Designing a nanobody against an Hpt domain protein

The target is an Hpt domain-containing protein from a Calditrichota bacterium, or possibly one domain of it. The site lies almost entirely on helices and mixes acidic side chains with hydrophobic and polar ones.

Target sequence: MEIQSILDREELFERLDNDYELLQELIEMFLEDYPSLVSEIESAVASKNSENLKIAAHTLKGSVGNFCAQGAFDAAFVLEQCGSKNDFSQIDVQLVQLRREMEQVETALKALAEEL

Starting nanobody: EVQLLESGGGLVQAGDSLRLSCAASGRSTNFAANGWFRQAPGKEREFVAAILRSGRFTYYADSVKGRFTISRDNAKNTVYLQMNSLKPEDTAIYYCAAMKYPNLEGLGSPGSYDYWGQGTQVTVSS

The predicted pose of the binder on its target:
Amino acid sequence: MEIQSILDREELFERLDNDYELLQELIEMFLEDYPSLVSEIESAVASKNSENLKIAAHTLKGSVGNFCAQGAFDAAFVLEQCGSKNDFSQIDVQLVQLRREMEQVETALKALAEEL
Amino acid sequence: EVQLLESGGGLVQAGDSLRLSCAASGRSTNFAANGWFRQAPGKEREFVAAILRSGRFTYYADSVKGRFTISRDNAKNTVYLQMNSLKPEDTAIYYCAAMKYPNLEGLGSPGSYDYWGQGTQVTVSS
Repeated sequence: MEIQSILDREELFERLDNDYELLQELIEMFLEDYPSLVSEIESAVASKNSENLKIAAHTLKGSVGNFCAQGAFDAAFVLEQCGSKNDFSQIDVQLVQLRREMEQVETALKALAEEL
Repeated sequence: EVQLLESGGGLVQAGDSLRLSCAASGRSTNFAANGWFRQAPGKEREFVAAILRSGRFTYYADSVKGRFTISRDNAKNTVYLQMNSLKPEDTAIYYCAAMKYPNLEGLGSPGSYDYWGQGTQVTVSS
């Protein structure tokens, strides 16, 4: 699997009007911040707090969407829906999927930042 | 638990300058962006300026470009709005706001900001 398939780089550069310095800053902020977002999701799952799960997952969905990372976006969206529906029946599977997607996004963004 | 506190407002004459300050306190103040908004009586809250975490990227409403400057002092956890060449149309309550995580498309949208100050009045007389 190529790093480019994790991020839609063509769409990402177009959305930022090829402002690579801004993209560098966005990557740096995301890499600093996303562990806290994931921790908020995990905490909401552990306490079965559907409202906090919905909010935290919605926020992560938007954050990974800024980088056109469709797989991570979809995984966060599923968790957001779990929160909206107060449905924790498959939550462990969905958390595993989210962690896998986030690891791939982190790797791809670090590689992209190095190219810039 | 995050608190934002504006200061520096007041009554001035057209052409004068003012500098507003927004001091942040609380457990987590490493915001992705800070913004200034304003609201005149009977009007909706409107975007004035925003600045990203590093201070390198700033954004302005067209009505204030060239007159207002947003900046930040990370050592003081404070964001500033330098307002020059003030006009009566700038009269409003000015609010500072903070965005915890980056949303560039939402920099001009009040709904995209997570934390808000109580506001400081700026009145510009002719």

Numbering is sequential along each chain and follows no antibody scheme. All structures and binding effects here are computed, and only experiments could confirm them.

In the starting binder's CDR2, Arg53 forms salt bridges with target Glu32 and Asp33, Ser54 hydrogen-bonds to target Glu25, and Phe57 rests against the same helical stretch. In CDR3, Lys100 and Tyr101 meet target Glu40, while Leu104 lies against target Leu22 and Leu26.

1. Problem: What do N30S in CDR1 and F57Y in CDR2 do to the starting design? Solution: Predicted binding is weaker, so the start remains the current lead. Tyr57 keeps the ring's contacts with target Glu21, Leu22 and Glu25 and adds a hydrogen bond to the Leu22 backbone, while Ser30 loses a faint contact with target Glu32. These contacts do not clearly explain the decline, and either substitution could be responsible.

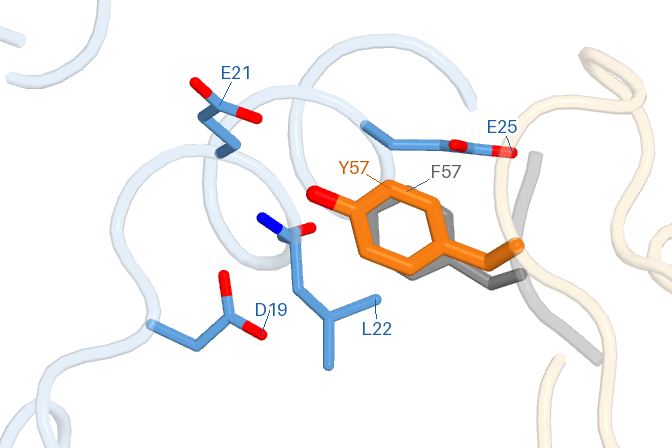
F57Y beside target Asp19, Glu21, Leu22 and Glu25, with the old side chain gray, the new one orange and target residues blue. Here and below, any dashes link polar atoms that lie close in one sampled model; the text counts only contacts that most of the models share.

2. Problem: How does a mutant with two larger side chains, A32M in CDR1 and L104Y in CDR3, fare? Solution: The modelled interface deteriorates, and both are dropped. Met32 settles against target Met29, which alanine only grazed, and Tyr104 trades target Leu26 for Leu16. Meanwhile, binder Lys100 loses its salt bridge and Tyr101 its packing against target Asp33 and Leu37, suggesting that the added bulk displaces CDR3.

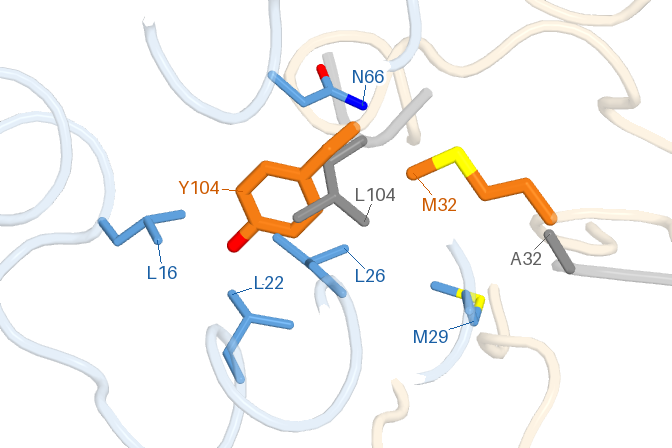
L104Y and A32M with target Leu16, Leu22, Leu26, Met29 and Asn66.

3. Problem: What if F57G removes the CDR2 ring altogether? Solution: Predicted binding is far weaker, and Phe57 stays. Glycine only brushes target Glu25, where the ring covered Glu21, Leu22 and Glu25. Binder Leu52, Ser54 and Leu104 gain contacts, but these apparently cannot offset the lost surface or glycine's greater flexibility.

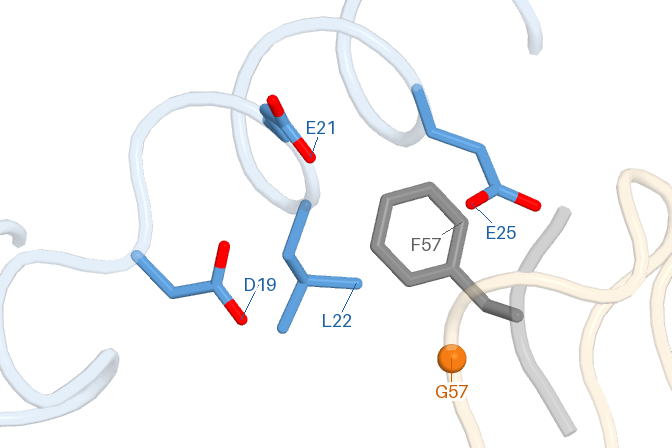
F57G with target Asp19, Glu21, Leu22 and Glu25.

4. Problem: What comes of adding an acid to CDR3 with S112E? Solution: The modelled interface improves, and this mutant becomes the current lead. Serine had no stable partner, whereas the longer glutamate lies against target His58 and hydrogen-bonds to it, a plausible source of the gain. Binder residues 101 to 103 also gain contacts with target Glu40, Ser63 and Gly62, although Leu104 leaves target Leu22.

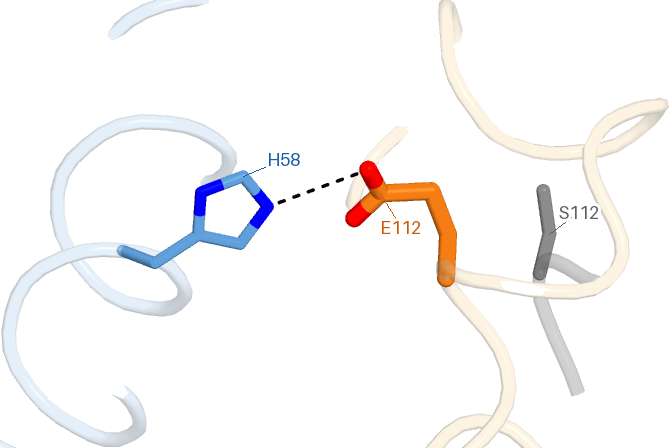
S112E with target His58.

5. Problem: What happens when L52K in CDR2 accompanies the reversal E112S? Solution: The pair is computed to be highly unfavorable and is discarded. The mutant cannot be placed reliably on the target, so its contacts are unknown. The reversal removes the side chain that reached target His58, and lysine may be ill suited to a spot where leucine skimmed target Leu22, Glu25 and Met29.

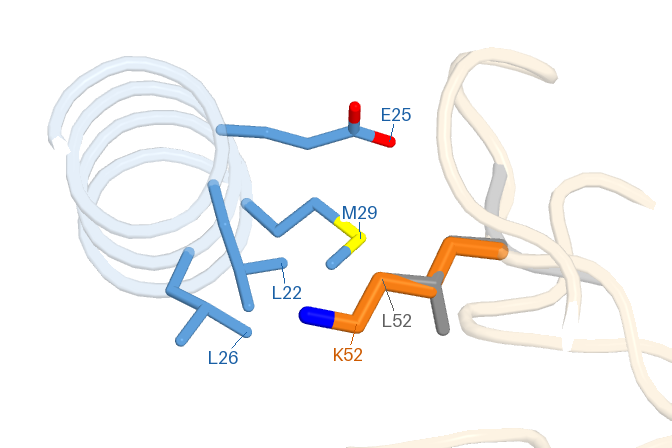
L52K, laid onto the earlier design's pose, with target Leu22, Glu25, Leu26 and Met29.

6. Problem: How does the smaller ring of Y101H affect CDR3? Solution: Predicted binding is about the same, and the current lead stands. Histidine still sits against target Asp33, Leu37 and Thr59 but gives up tyrosine's packing and hydrogen bond with Glu40. Those two contacts therefore seem dispensable here.

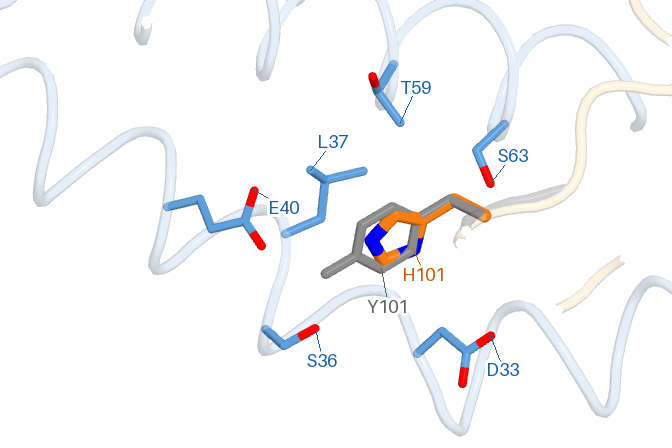
Y101H with target Asp33, Ser36, Leu37, Glu40, Thr59 and Ser63.

7. Problem: What follows when R53Y exchanges a CDR2 charge for a ring? Solution: The substitution is computed to be unfavorable, so Arg53 stays. Arginine lies along target Met29 and pairs with Glu32 and Asp33, while tyrosine makes only glancing contact with Glu25 and Met29. Losing both salt bridges is the likely cost, and binder Tyr101 also loses its packing against target Glu40.

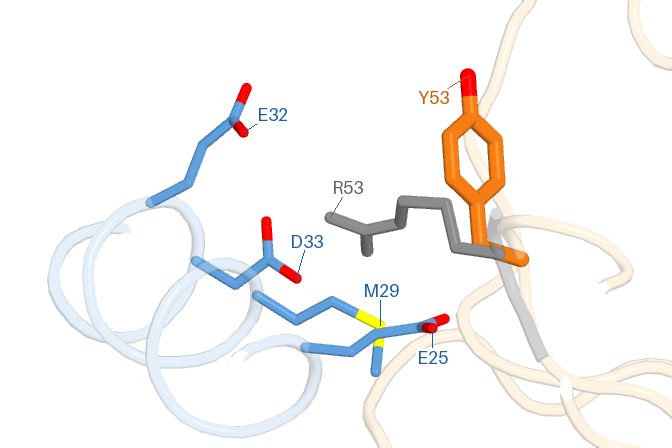
R53Y with target Glu25, Met29, Glu32 and Asp33.

8. Problem: What is the effect of R56G in CDR2 together with L104I in CDR3? Solution: The modelled interface deteriorates sharply, and neither is kept. Gly56 loses light contacts with target Glu21 and Glu25. Ile104 retains the contact with target Leu26 and the backbone hydrogen bond to Asn66, and now also leans on Asn66. Such small shifts do not explain so large a drop, though lost charge or altered loop shape might.

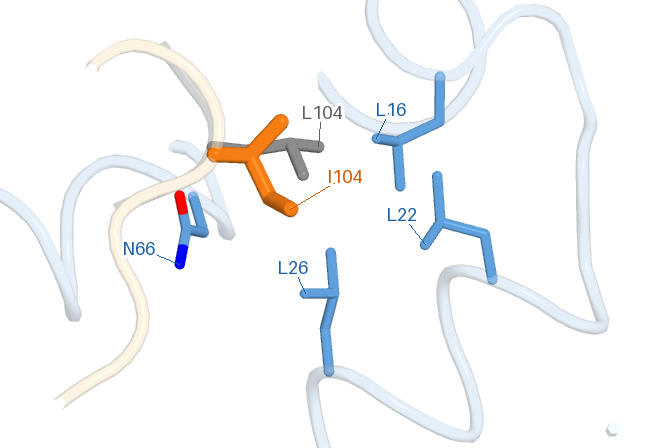
L104I with target Leu16, Leu22, Leu26 and Asn66.

9. Problem: What if Y101H returns alongside its neighbor K100R? Solution: Predicted binding is stronger, and both enter the current lead. Arg100 keeps the salt bridge to target Glu40, His101 sits as in mutant 6, and binder Pro102 loses a backbone hydrogen bond to target Ser63. Since Y101H alone was neutral, the gain points to arginine, at least next to histidine. Its broad charged group may engage the glutamate better than lysine does.

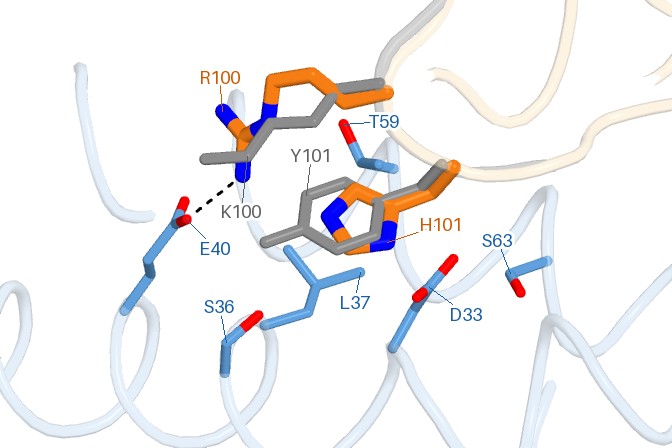
K100R and Y101H with target Asp33, Ser36, Leu37, Glu40, Thr59 and Ser63.

10. Problem: What does a proline in CDR1, T29P, do? Solution: The modelled interface is essentially unchanged, and Thr29 is retained. Neither residue makes lasting contact with the target, which probably explains the tolerance.

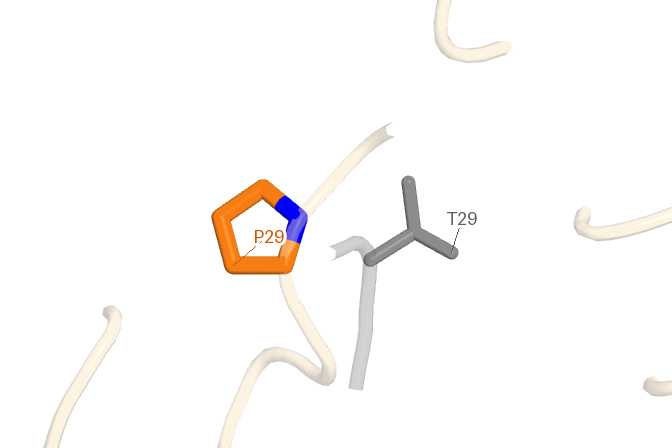
T29P, with no target residue near enough to be drawn.

11. Problem: And what does removing a proline from CDR3, P102A, do? Solution: The substitution is computed to be favorable and joins the current lead. Alanine loses proline's packing against target Met29 but keeps the backbone hydrogen bond to Asn66, and binder Asn30 gains a hydrogen bond to target Glu32. A less constrained backbone may let the loops settle more comfortably.

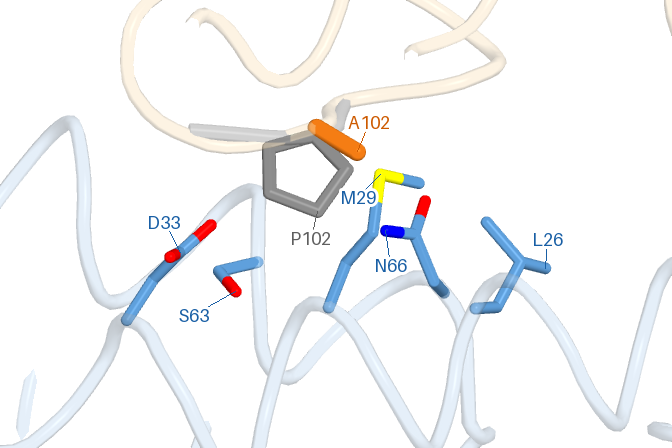
P102A with target Leu26, Met29, Asp33, Ser63 and Asn66.

12. Problem: How does rearranging CDR3's charges with R100E and H101K turn out? Solution: Predicted binding is much weaker, and the mutant is set aside. Lys101 keeps histidine's three partners, and binder Ala102 gains a backbone hydrogen bond to target Ser63. Glu100, however, puts a negative charge beside target Glu40 in place of a salt bridge. Repulsion is a plausible cause, although neither substitution is tested alone.

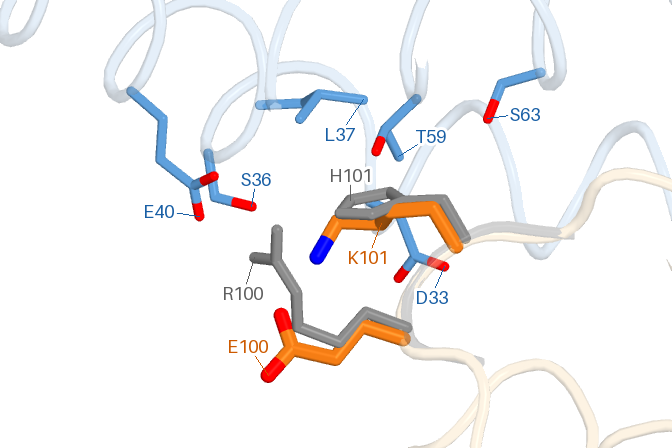
R100E and H101K with target Asp33, Ser36, Leu37, Glu40, Thr59 and Ser63.

13. Problem: What results from L52P in CDR2 with N103S in CDR3? Solution: The combination is computed to be strongly unfavorable and is not adopted. In the current lead, Leu52 skims target Leu22, Glu25 and Met29, and Asn103 rests on target Gly62; the mutant has no dependable bound arrangement to compare. Proline might distort CDR2, but as in mutant 5, a second substitution clouds the role of position 52.

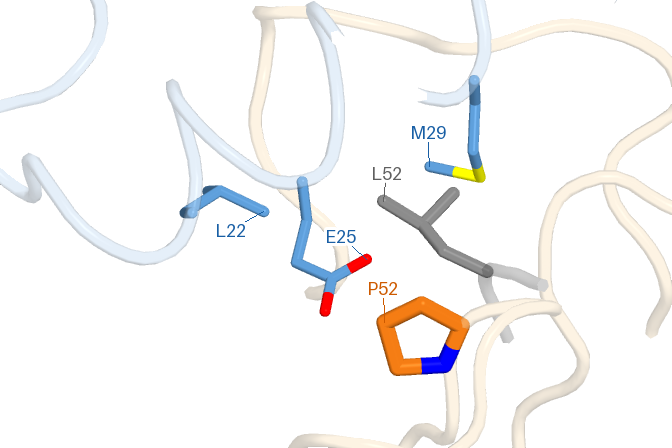
L52P with target Leu22, Glu25 and Met29.

14. Problem: How does a polar ring, F57H, behave in CDR2? Solution: Predicted binding holds roughly level, and Phe57 remains. Histidine covers target Glu21 and Leu22 and hydrogen-bonds to Glu25. Binder Leu52 gains packing against that glutamate, while binder Arg56 loses the salt bridge it now makes to target Glu21, so gains and losses may cancel.

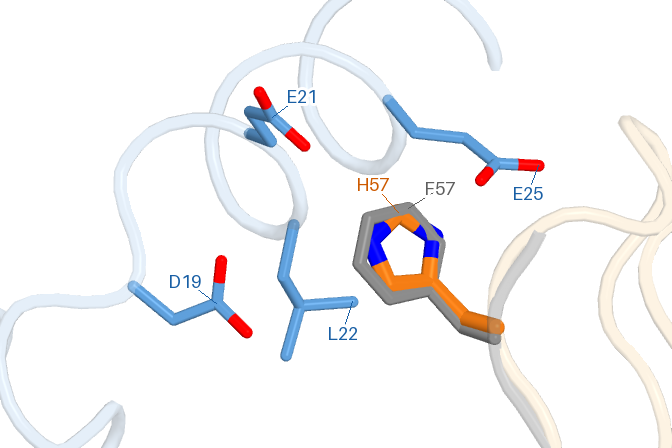
F57H with target Asp19, Glu21, Leu22 and Glu25.

15. Problem: What about A32V in CDR1 with R56K in CDR2? Solution: The modelled interface deteriorates greatly, and both are rejected. Val32 presses against target Met29, where alanine only brushed Met29 and Asp33, and Lys56 preserves the salt bridge to target Glu21. The contacts leave the loss unexplained. Crowding at position 32 would also fit mutant 2, but neither mutant isolates it.

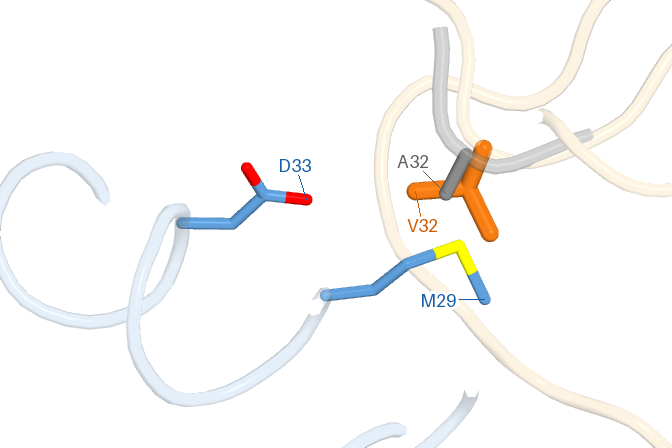
A32V with target Met29 and Asp33.

The best design is mutant 11, which carries S112E, K100R, Y101H and P102A and has far stronger predicted binding than the start, with a confidently modelled interface.

Final nanobody: EVQLLESGGGLVQAGDSLRLSCAASGRSTNFAANGWFRQAPGKEREFVAAILRSGRFTYYADSVKGRFTISRDNAKNTVYLQMNSLKPEDTAIYYCAAMRHANLEGLGSPGEYDYWGQGTQVTVSS

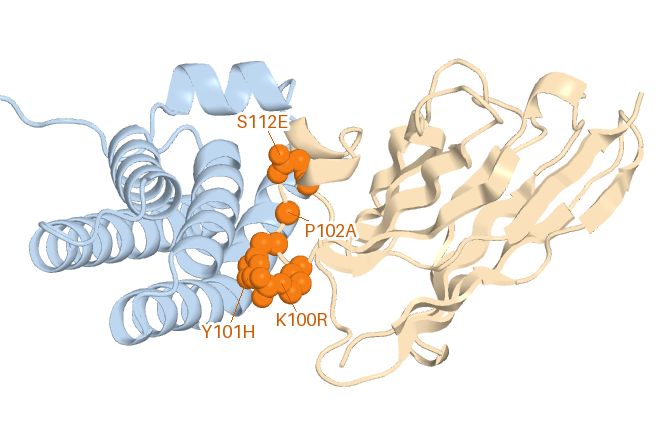
The final complex, with the target pale blue, the binder pale orange and side chains that differ from the start as orange spheres.

What, then, does this target want? The predictions favor positive binder side chains facing its acids: Arg53 at target Glu32 and Asp33, Arg100 at Glu40, and probably Arg56 at Glu21. They favor phenylalanine or histidine at binder position 57, over target Glu21 and Leu22, and histidine or tyrosine at 101, over target Asp33, Leu37 and Thr59. They also prefer alanine to proline at 102, and a glutamate at 112 that reaches target His58. Completing the modelled interface, binder Asn30, Ser54, Asn103, Leu104 and Glu105 meet target Glu32, Glu25, Gly62, Leu26 and Arg15 respectively, and the CDR3 backbone hydrogen-bonds to target Asn66.

The predictions disfavor stripping the ring from binder position 57 or trading Arg53 for tyrosine. Less certainly, because the evidence comes from paired substitutions, they argue against an acid at 100, larger side chains at 32, and replacing Leu52, Arg56 or Leu104.